# Antibody Fv variants against a Desulfovibrio LprI family protein

The target is a lysozyme inhibitor LprI family protein from Desulfovibrio sp.

Target sequence: SGGVTTEMLGCLQQAYEYWDARLNTNYKKARQACKSSSDPKACSDKLLKGQRAWVQYKKAFTDLVQLPNEGGSMARLNSMSFLTGETRKQALLLGQIAGE

Starting Fv, numbered sequentially along each chain: VH: EVQLQQSGAELVRPGASVKLSCTASGFDIKYSRMHWVKQRPEQGLEWIGRINPIDGLIRYAPKFQDKATITADTSSNTAYLQLSSLTSEDTAVYYCTRLAESPIEGVGYWGQGTTLTVSS VL: DIQMTQTTSSLSASLGDRVTISCRASQDIDYDLNWYQQKPDGTVKLLIYYDDHLESGVPSRFSGSGSGTDYSLTISNLEQEDIATYFCQQFYSYPFTFGGGTKVEIK

Here is the predicted structure of the unmutated complex.
């Protein structure tokens, strides 16, 4: 029903905001970890470059998942599921890079 | 070639409402948090709030909670600020902006501002 | 709310001078600080984000530094086009807040 789909979407939207914040926090930790590497500037430059590439990947595939069709709520559920899942995975990866 | 084009100056009477618009070109607002900022000469810059169009979530500064309504229309790539129950304190320049709020991307573009004058 | 204080509201300097603008937060903001330039015609642009990251297209004479509650913007070689008001802004917590601005003029 529409009620179940609406609740799932709301949960995904809140989870996305949570993992986006976690991603930014873990990026900062990874950037601080670069200061103790053998080449701190190269470390931070590569980290930033990689993360910016990931942002472009996320946007491109969100657009693919969201391609125009009938039924806006299901397409939205699919795109929010993709965004939340990818953001969680990346946040966890950045945490590992930071030496969690 | 990123631009935020804001609607023109407004002269309105106290008690009325007004809706200001901000149309983006060169990027898709769906993936941006869109912010509104108020500027008065003696009060400086005040953050009104923001909308994240991808998830529909809105945040307001407490001062503007009962004054402002922020919306977005991703199909027209336009963000809106509605101000209600206007008083002379609402006379200001209003900016829409992609405030930088990430350690990863700057991209803090600002619109040209819209002057609102509330006068009897 | 986090208060952002720019103690110097106005300063005058000569072309070529090194200019430093200070910004203090009422609590630790963990480098979540941006610097904006507002030209006299009202045009605003981002100069520095996340304390010390130079925005694309901004001249390298601009740099940011700081930690905790104390942050600064430095213009290493003041040019005529740098006449503007400079604002710091924190994005650590809502509501986002701005410093009162520092107007830079050429003597």
């Amino acid at each position: 029903s529409g009620g179940v789909t609406t609740e799932m979407l709301g949960c995904l939207q809140q989870a996305y905001e949570y993992w986006d914040a976690r991603l930014n926090t873990n990026y900062k930790k990874a950037r601080q970890a670069c200061k103790s590497s053998s080449d701190p500037k190269a470390c931070s430059d590569k980290l930033l470059k990689g993360q910016r590439a990931w942002v472009q990947y996320k946007k491109a595939f969100t657009d693919l998942v969201q391609l125009p069709n009938e039924g806006g709520s299901m397409a939205r559920l699919n795109s929010m599921s993709f965004l939340t899942g990818e953001t969680r995975k990346q946040a966890l990866l950045l945490g590992q890079i930071a030496g969690e | 070639e990123v631009q935020l084009q804001q609607s023109g100056a407004e002269l309105v009477r106290p008690g009325a409402s007004v809706k200001l618009s901000c149309t983006a070109s060169g990027f898709d607002i769906k993936y941006s948090r869109m912010h509104w900022v108020k500027q008065r000469p003696e009060q400086g810059l005040e953050w009104i709030g923001r909308i994240n169009p991808i998830d529909g979530l809105i945040r307001y500064a407490p001062k503007f909670q009962d004054k402002a309504t922020i919306t977005a229309d991703t199909s027209s790539n336009t963000a809106y600020l509605q101000l209600s129950s206007l008083t002379s304190e609402d006379t200001a320049v209003y900016y829409c902006t992609r405030l930088a709020e990430s350690p990863i991307e700057g991209v803090g573009y600002w619109g040209q501002g819209t002057t609102l004058t509330v006068s009897s | 709310d986090i208060q952002m204080t720019q103690t110097t509201s106005s300063l005058s300097a000569s072309l070529g001078d090194r200019v430093t603008i200070s910004c203090r937060a009422s609590q630790d903001i963990d480098y979540d600080l941006n610097w904006y330039q507002q030209k006299p015609d009202g045009t605003v642009k981002l100069l520095i984000y996340y304390d010390d990251h130079l925005e694309s297209g901004v001249p390298s004479r601009f740099s940011g530094s700081g930690s905790g509650t104390d942050y600064s913007l430095t213009i290493s070689n003041l040019e005529q086009e740098d006449i503007a008001t400079y604002f710091c802004q924190q994005f650590y917590s809502y509501p986002f807040t701005f410093g009162g601005g520092t107007k830079v003029e050429i003597k």

All structures and binding effects described here are model predictions, and none is an experimental finding.

## Heavy Y31T + light Y49R

This mutant should bind the target far less avidly than the starting design, which remains the running best. Heavy Y31, in CDR-H1, lies against target K59, T62 and D63 and hydrogen-bonds to D63. Light Y49, in the framework, hydrogen-bonds to target R52. The mutant cannot be placed reliably, so its contacts are unknown. Threonine may be too short, and arginine may repel R52.

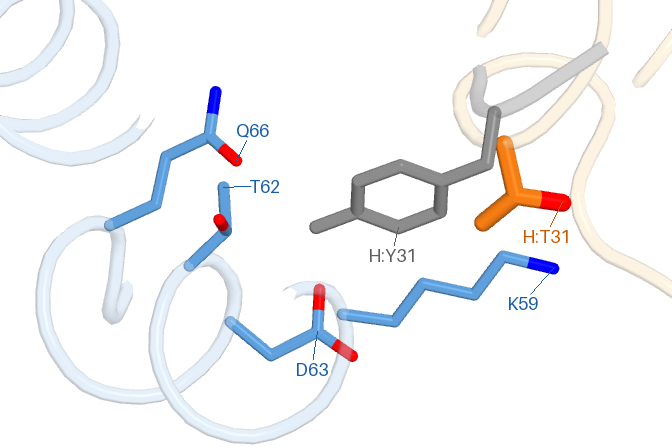
Heavy Y31T laid onto the earlier design's pose near target K59, T62, D63 and Q66, with the old side chain gray, the new one orange and target residues blue. In every panel, a dashed line is a polar contact in that particular model; the text counts only contacts that most of the models share.

## Heavy K30H + light H53Q

The predicted result for this variant is a loss of binding relative to the running best. Heavy K30 forms a salt bridge with target D63 and a hydrogen bond to Q66, whereas the shorter, mostly neutral histidine holds no lasting contact. Light residue 53, in CDR-L2, stays peripheral. Light D52 gains a salt bridge with target R31, and heavy N52 loses its bond to target E17. Removing the lysine is the likeliest cost, though it is not isolated.

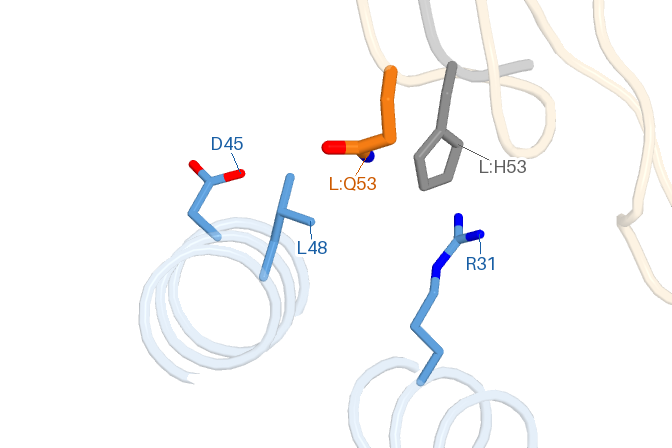
Light H53Q beside target R31, D45 and L48.

## Heavy D55Y + light D30S

These swaps are predicted to loosen the binder's grip greatly. Heavy D55, in CDR-H2, makes a backbone hydrogen bond with target Q13 and sits close to the like-charged E17. Light D30, in CDR-L1, forms a salt bridge with target K28, which serine cannot reproduce. No dependable model of the complex emerges, and either swap could be responsible.

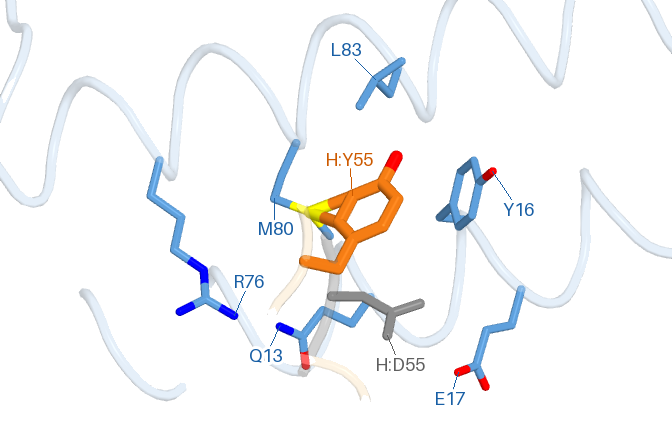
Heavy D55Y among target Q13, Y16, E17, R76, M80 and L83.

## Heavy Y31M + heavy I104L

Next to the running best, this variant is expected to bind much worse. Heavy I104, in CDR-H3, rests against target Y27, Q51 and R52, with a backbone hydrogen bond to R52. Leucine keeps its size but branches differently, while methionine at heavy 31 gives up the ring and the hydroxyl. The mutant's position on the target is too uncertain to show which change matters.

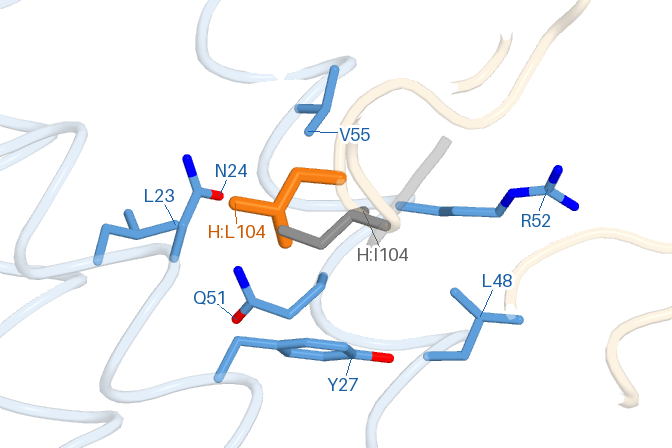
Heavy I104L among target L23, Y27, Q51, R52 and V55.

## Heavy D55S + heavy I104N

This variant shows a computed loss in affinity. Heavy S55 replaces the charge conflict with a hydrogen bond to target E17, but loses the contact with Q13. Heavy N104 retains only target Q51, suggesting that a small polar side chain fills this site poorly. Some packing appears elsewhere, but heavy R50 loses its salt bridge with target E17 and heavy K30 its bond to target Q66.

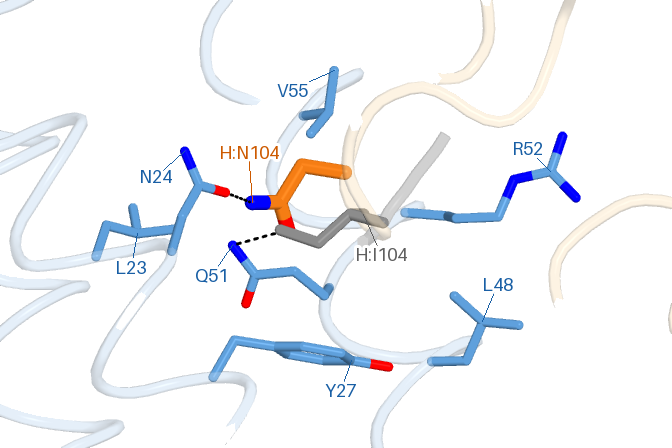
Heavy I104N among target Y27, Q51, R52 and V55.

## Heavy I54M + heavy I104L

This mutant should bind far less avidly than the running best. Heavy M54 touches target L83 as isoleucine does. Heavy L104 keeps target Y27 and Q51 but loses R52, including the backbone bond. Heavy R50 and N52 also let go of target E17, and heavy P103 of target K28. Both mutants containing heavy I104L fare badly, which casts suspicion on leucine without isolating it.

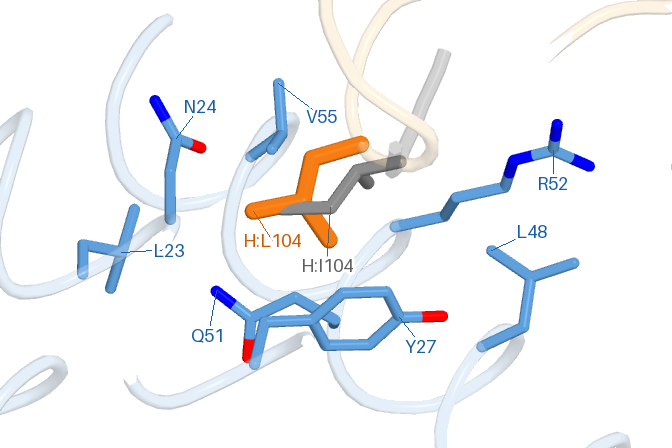
Heavy I104L near target Y27, Q51 and R52.

## Heavy P103Q

For this single swap, the predicted result is weaker binding than the running best. Heavy P103, in CDR-H3, fits against target N24, Y27 and K28, whereas glutamine only grazes N24 and Y27. Proline probably supplies both a compact nonpolar surface and a backbone restraint that holds the loop in place.

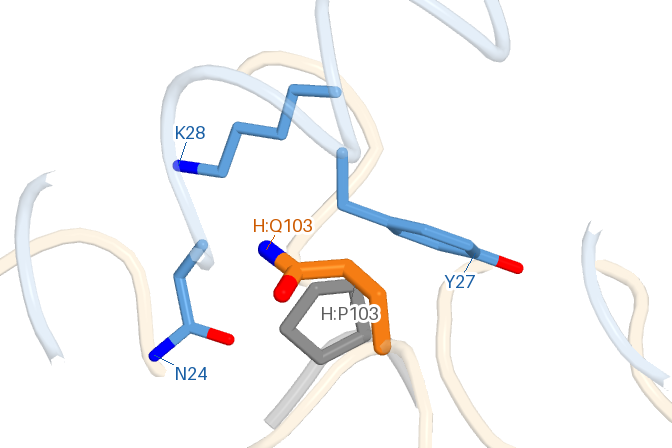
Heavy P103Q facing target N24, Y27 and K28.

## Heavy D55F + heavy G56L

These swaps are predicted to tighten the binder's grip, and the mutant becomes the running best. Heavy F55 keeps the backbone bond with target Q13, removes the negative charge beside E17 and settles against Y16, M80 and L83. Heavy L56 leans on target R76, where glycine has no stable contact.

Around them, heavy P53 and I54 gain backbone hydrogen bonds with target R76. Heavy R59 gains a salt bridge with target E17, while heavy N52 loses its bond there. Covering a hydrophobic patch and relieving repulsion plausibly explain the gain, though the credit belongs to the pair. The earlier tyrosine at heavy 55 may have suffered from its hydroxyl or from the accompanying light D30S.

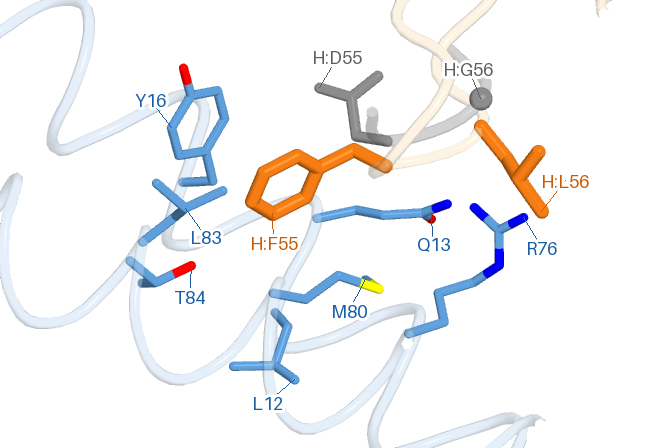
Heavy D55F + heavy G56L beside target Q13, Y16, R76, M80 and L83.

## Heavy L57V + light Y49E

Next to the running best, this variant is expected to bind worse. Heavy V57 touches target Q13 and E17 just as leucine does, and light E49 turns the hydrogen bond with target R52 into a salt bridge. The light chain gains contacts with target R31 and Q32, but heavy I104 loses its backbone bond with target R52, and heavy Y31 its bond to the backbone of target K59. The new charge pair may not repay these disturbances.

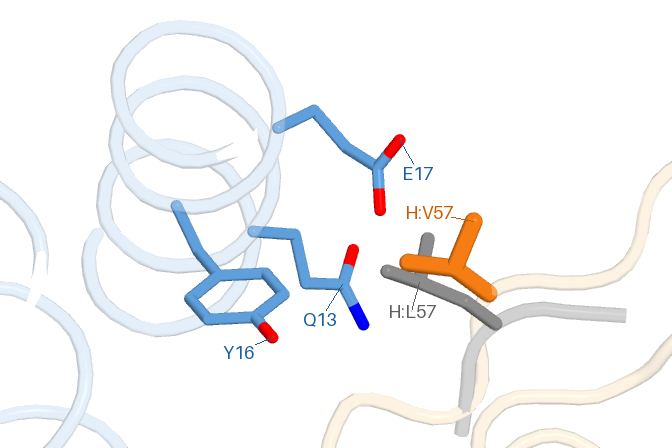
Heavy L57V beside target Q13, Y16 and E17.

## Heavy I54P + heavy L57T

This variant shows a large computed loss in affinity. In the running best, heavy I54 contacts target L83 and makes a backbone bond with R76, while heavy L57 covers target Q13 and E17. Proline could distort CDR-H2, and threonine offers less nonpolar surface. Both ideas are conjecture, because the mutant has no trustworthy placement.

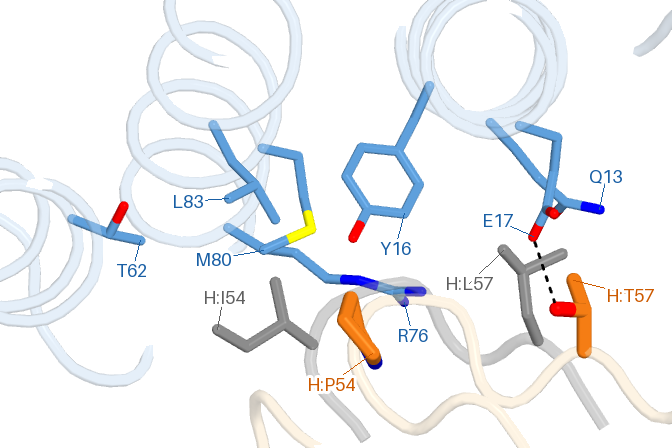
Heavy I54P + heavy L57T near target Q13, E17, R76 and L83.

## Heavy I54L + heavy F55W

This mutant should bind far less avidly than the running best. Heavy W55 keeps the phenylalanine's partners and also reaches target L12, but heavy L54 only brushes target Q66, R76 and L83. The backbone bonds from heavy 53 and 54 to target R76 disappear, as does the salt bridge from heavy R59 to target E17. The larger ring or the altered branching may unseat the loop.

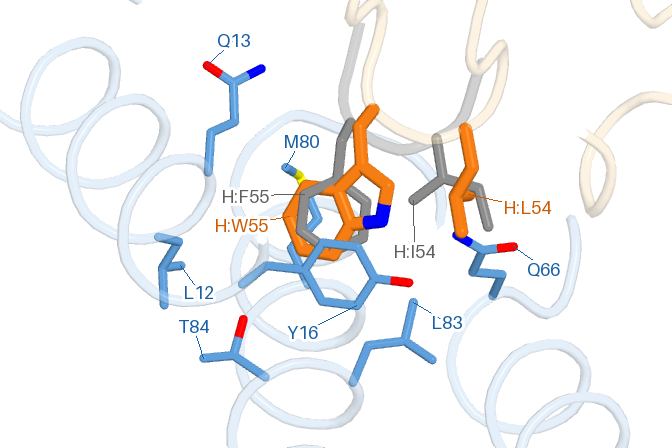
Heavy I54L + heavy F55W among target L12, Q13, Y16, Q66, M80 and L83.

## Heavy I104F

The predicted result for this variant is a gain in binding, making it the running best. Heavy F104 preserves the contacts with target Y27 and Q51 and the backbone bond with R52, and extends to L23 and V55. Heavy R98 also no longer sits close to the like-charged target K59. The swap stands alone, so the gain is its own. The ring probably fills hydrophobic space that isoleucine, leucine and asparagine leave open.

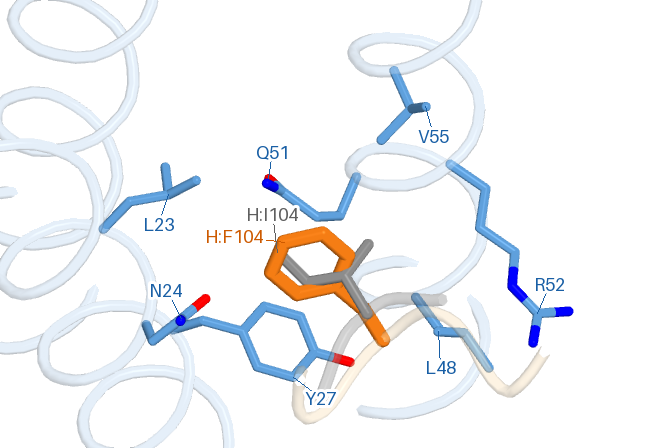
Heavy I104F among target L23, Y27, Q51, R52 and V55.

## Heavy Y31K + heavy R59W

These swaps are predicted to loosen the grip greatly. Heavy K31 forms a salt bridge with target D63 and still touches K59, but loses the tyrosine's contact with T62 and its hydrogen bonds. Heavy W59 only skims target E17, where arginine forms a salt bridge. Heavy R98 is again near target K59, so crowded positive charge may add to the cost.

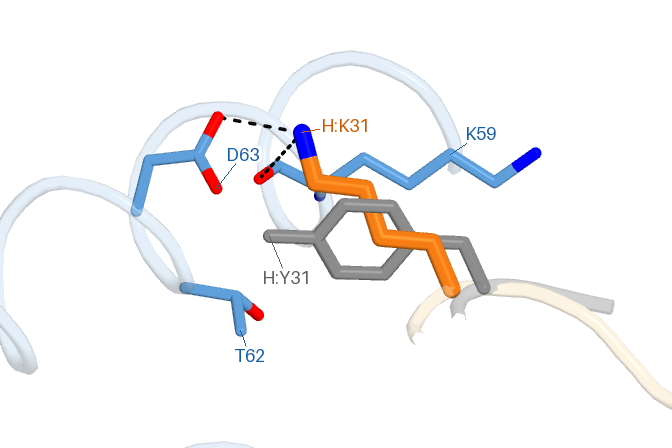
Heavy Y31K beside target K59, T62 and D63.

## Heavy Y31H + heavy F104W

Next to the running best, this variant is expected to bind better, and both swaps are carried forward. Heavy H31 gives up the tyrosine's bonds to the target backbone, but still lies against target K59 and T62 and hydrogen-bonds to D63. Heavy W104 keeps target L23, Y27, Q51 and the R52 backbone bond, trading V55 for N24. Heavy P103 loses target N24, and heavy R98 returns toward target K59. The larger ring may fill its site better, but neither swap is isolated.

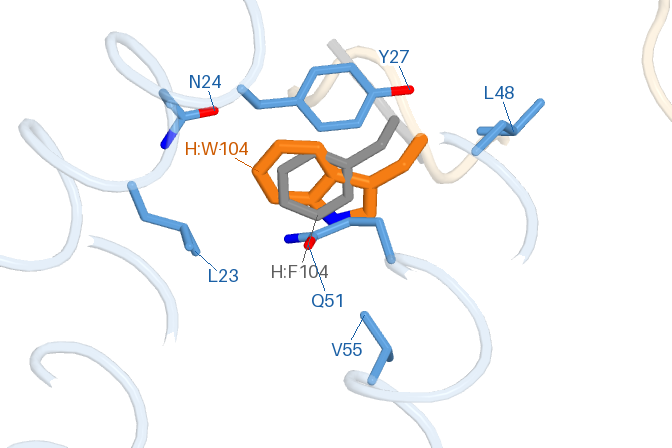
Heavy F104W among target L23, N24, Y27, Q51 and V55.

## Heavy S32Y + heavy S102Q

This variant shows essentially no change in computed affinity, and neither swap is kept. Unlike serine, heavy Y32 rests on target K59 and hydrogen-bonds to it. Heavy Q102 remains marginal, near target D20 and N24, and heavy R98 is no longer close to target K59. The contacts do not explain why these apparent benefits bring no gain.

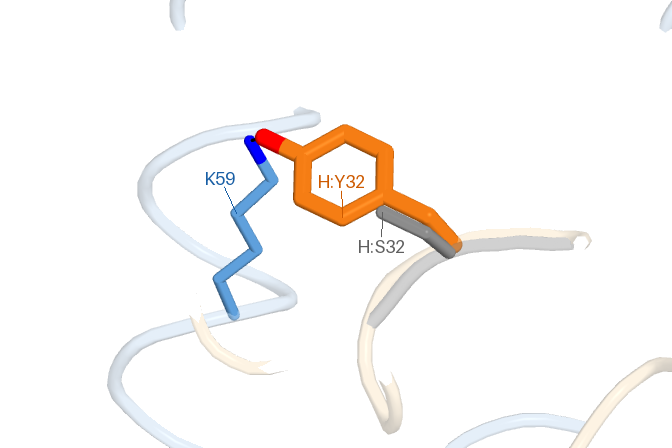
Heavy S32Y beside target K59.

## The final design

The overall best carries heavy Y31H + D55F + G56L + I104W, with the light chain unchanged. It is predicted to bind far better than the starting design, and its interface is modelled with confidence.

Final sequence: VH: EVQLQQSGAELVRPGASVKLSCTASGFDIKHSRMHWVKQRPEQGLEWIGRINPIFLLIRYAPKFQDKATITADTSSNTAYLQLSSLTSEDTAVYYCTRLAESPWEGVGYWGQGTTLTVSS VL: DIQMTQTTSSLSASLGDRVTISCRASQDIDYDLNWYQQKPDGTVKLLIYYDDHLESGVPSRFSGSGSGTDYSLTISNLEQEDIATYFCQQFYSYPFTFGGGTKVEIK

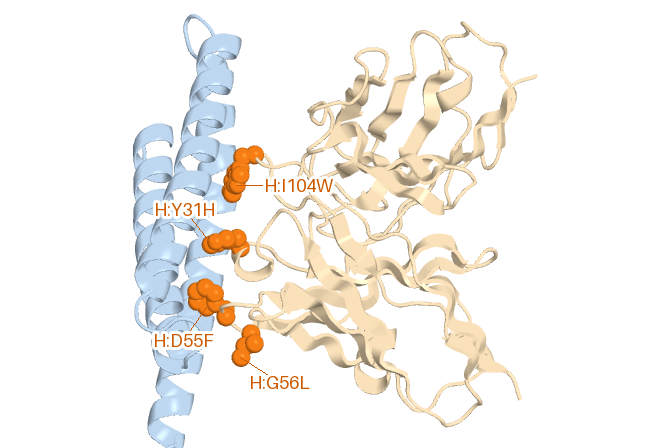
The final complex, with the target pale blue, the binder pale orange and side chains that differ from the start as orange spheres.

## What the target wants from a binder

The predictions favor aromatic side chains at two sites on the target's helices. Heavy 104 takes phenylalanine or tryptophan against target L23, Y27 and Q51, with the neighboring heavy P103 retained. Heavy F55 covers target Y16, M80 and L83, flanked by heavy I54 and L56, which engage target R76. At heavy 31, a ring that can hydrogen-bond to target D63, either histidine or tyrosine, appears suitable.

Complementary charges surround these sites. Heavy K30, R33, R59 and E105 pair with target D63, D20, E17 and K59, respectively. Light D30 and D32 pair with target K28, and light Y49 hydrogen-bonds to target R52.

The predictions argue against replacing heavy P103 with glutamine. More tentatively, since the evidence comes from paired swaps, they disfavor leucine or asparagine at heavy 104, nonaromatic residues at heavy 31, replacing heavy I54 or light Y49, and removing established salt bridges. An added contact offers little when the backbone bonds to target R52 or R76 are lost along with it.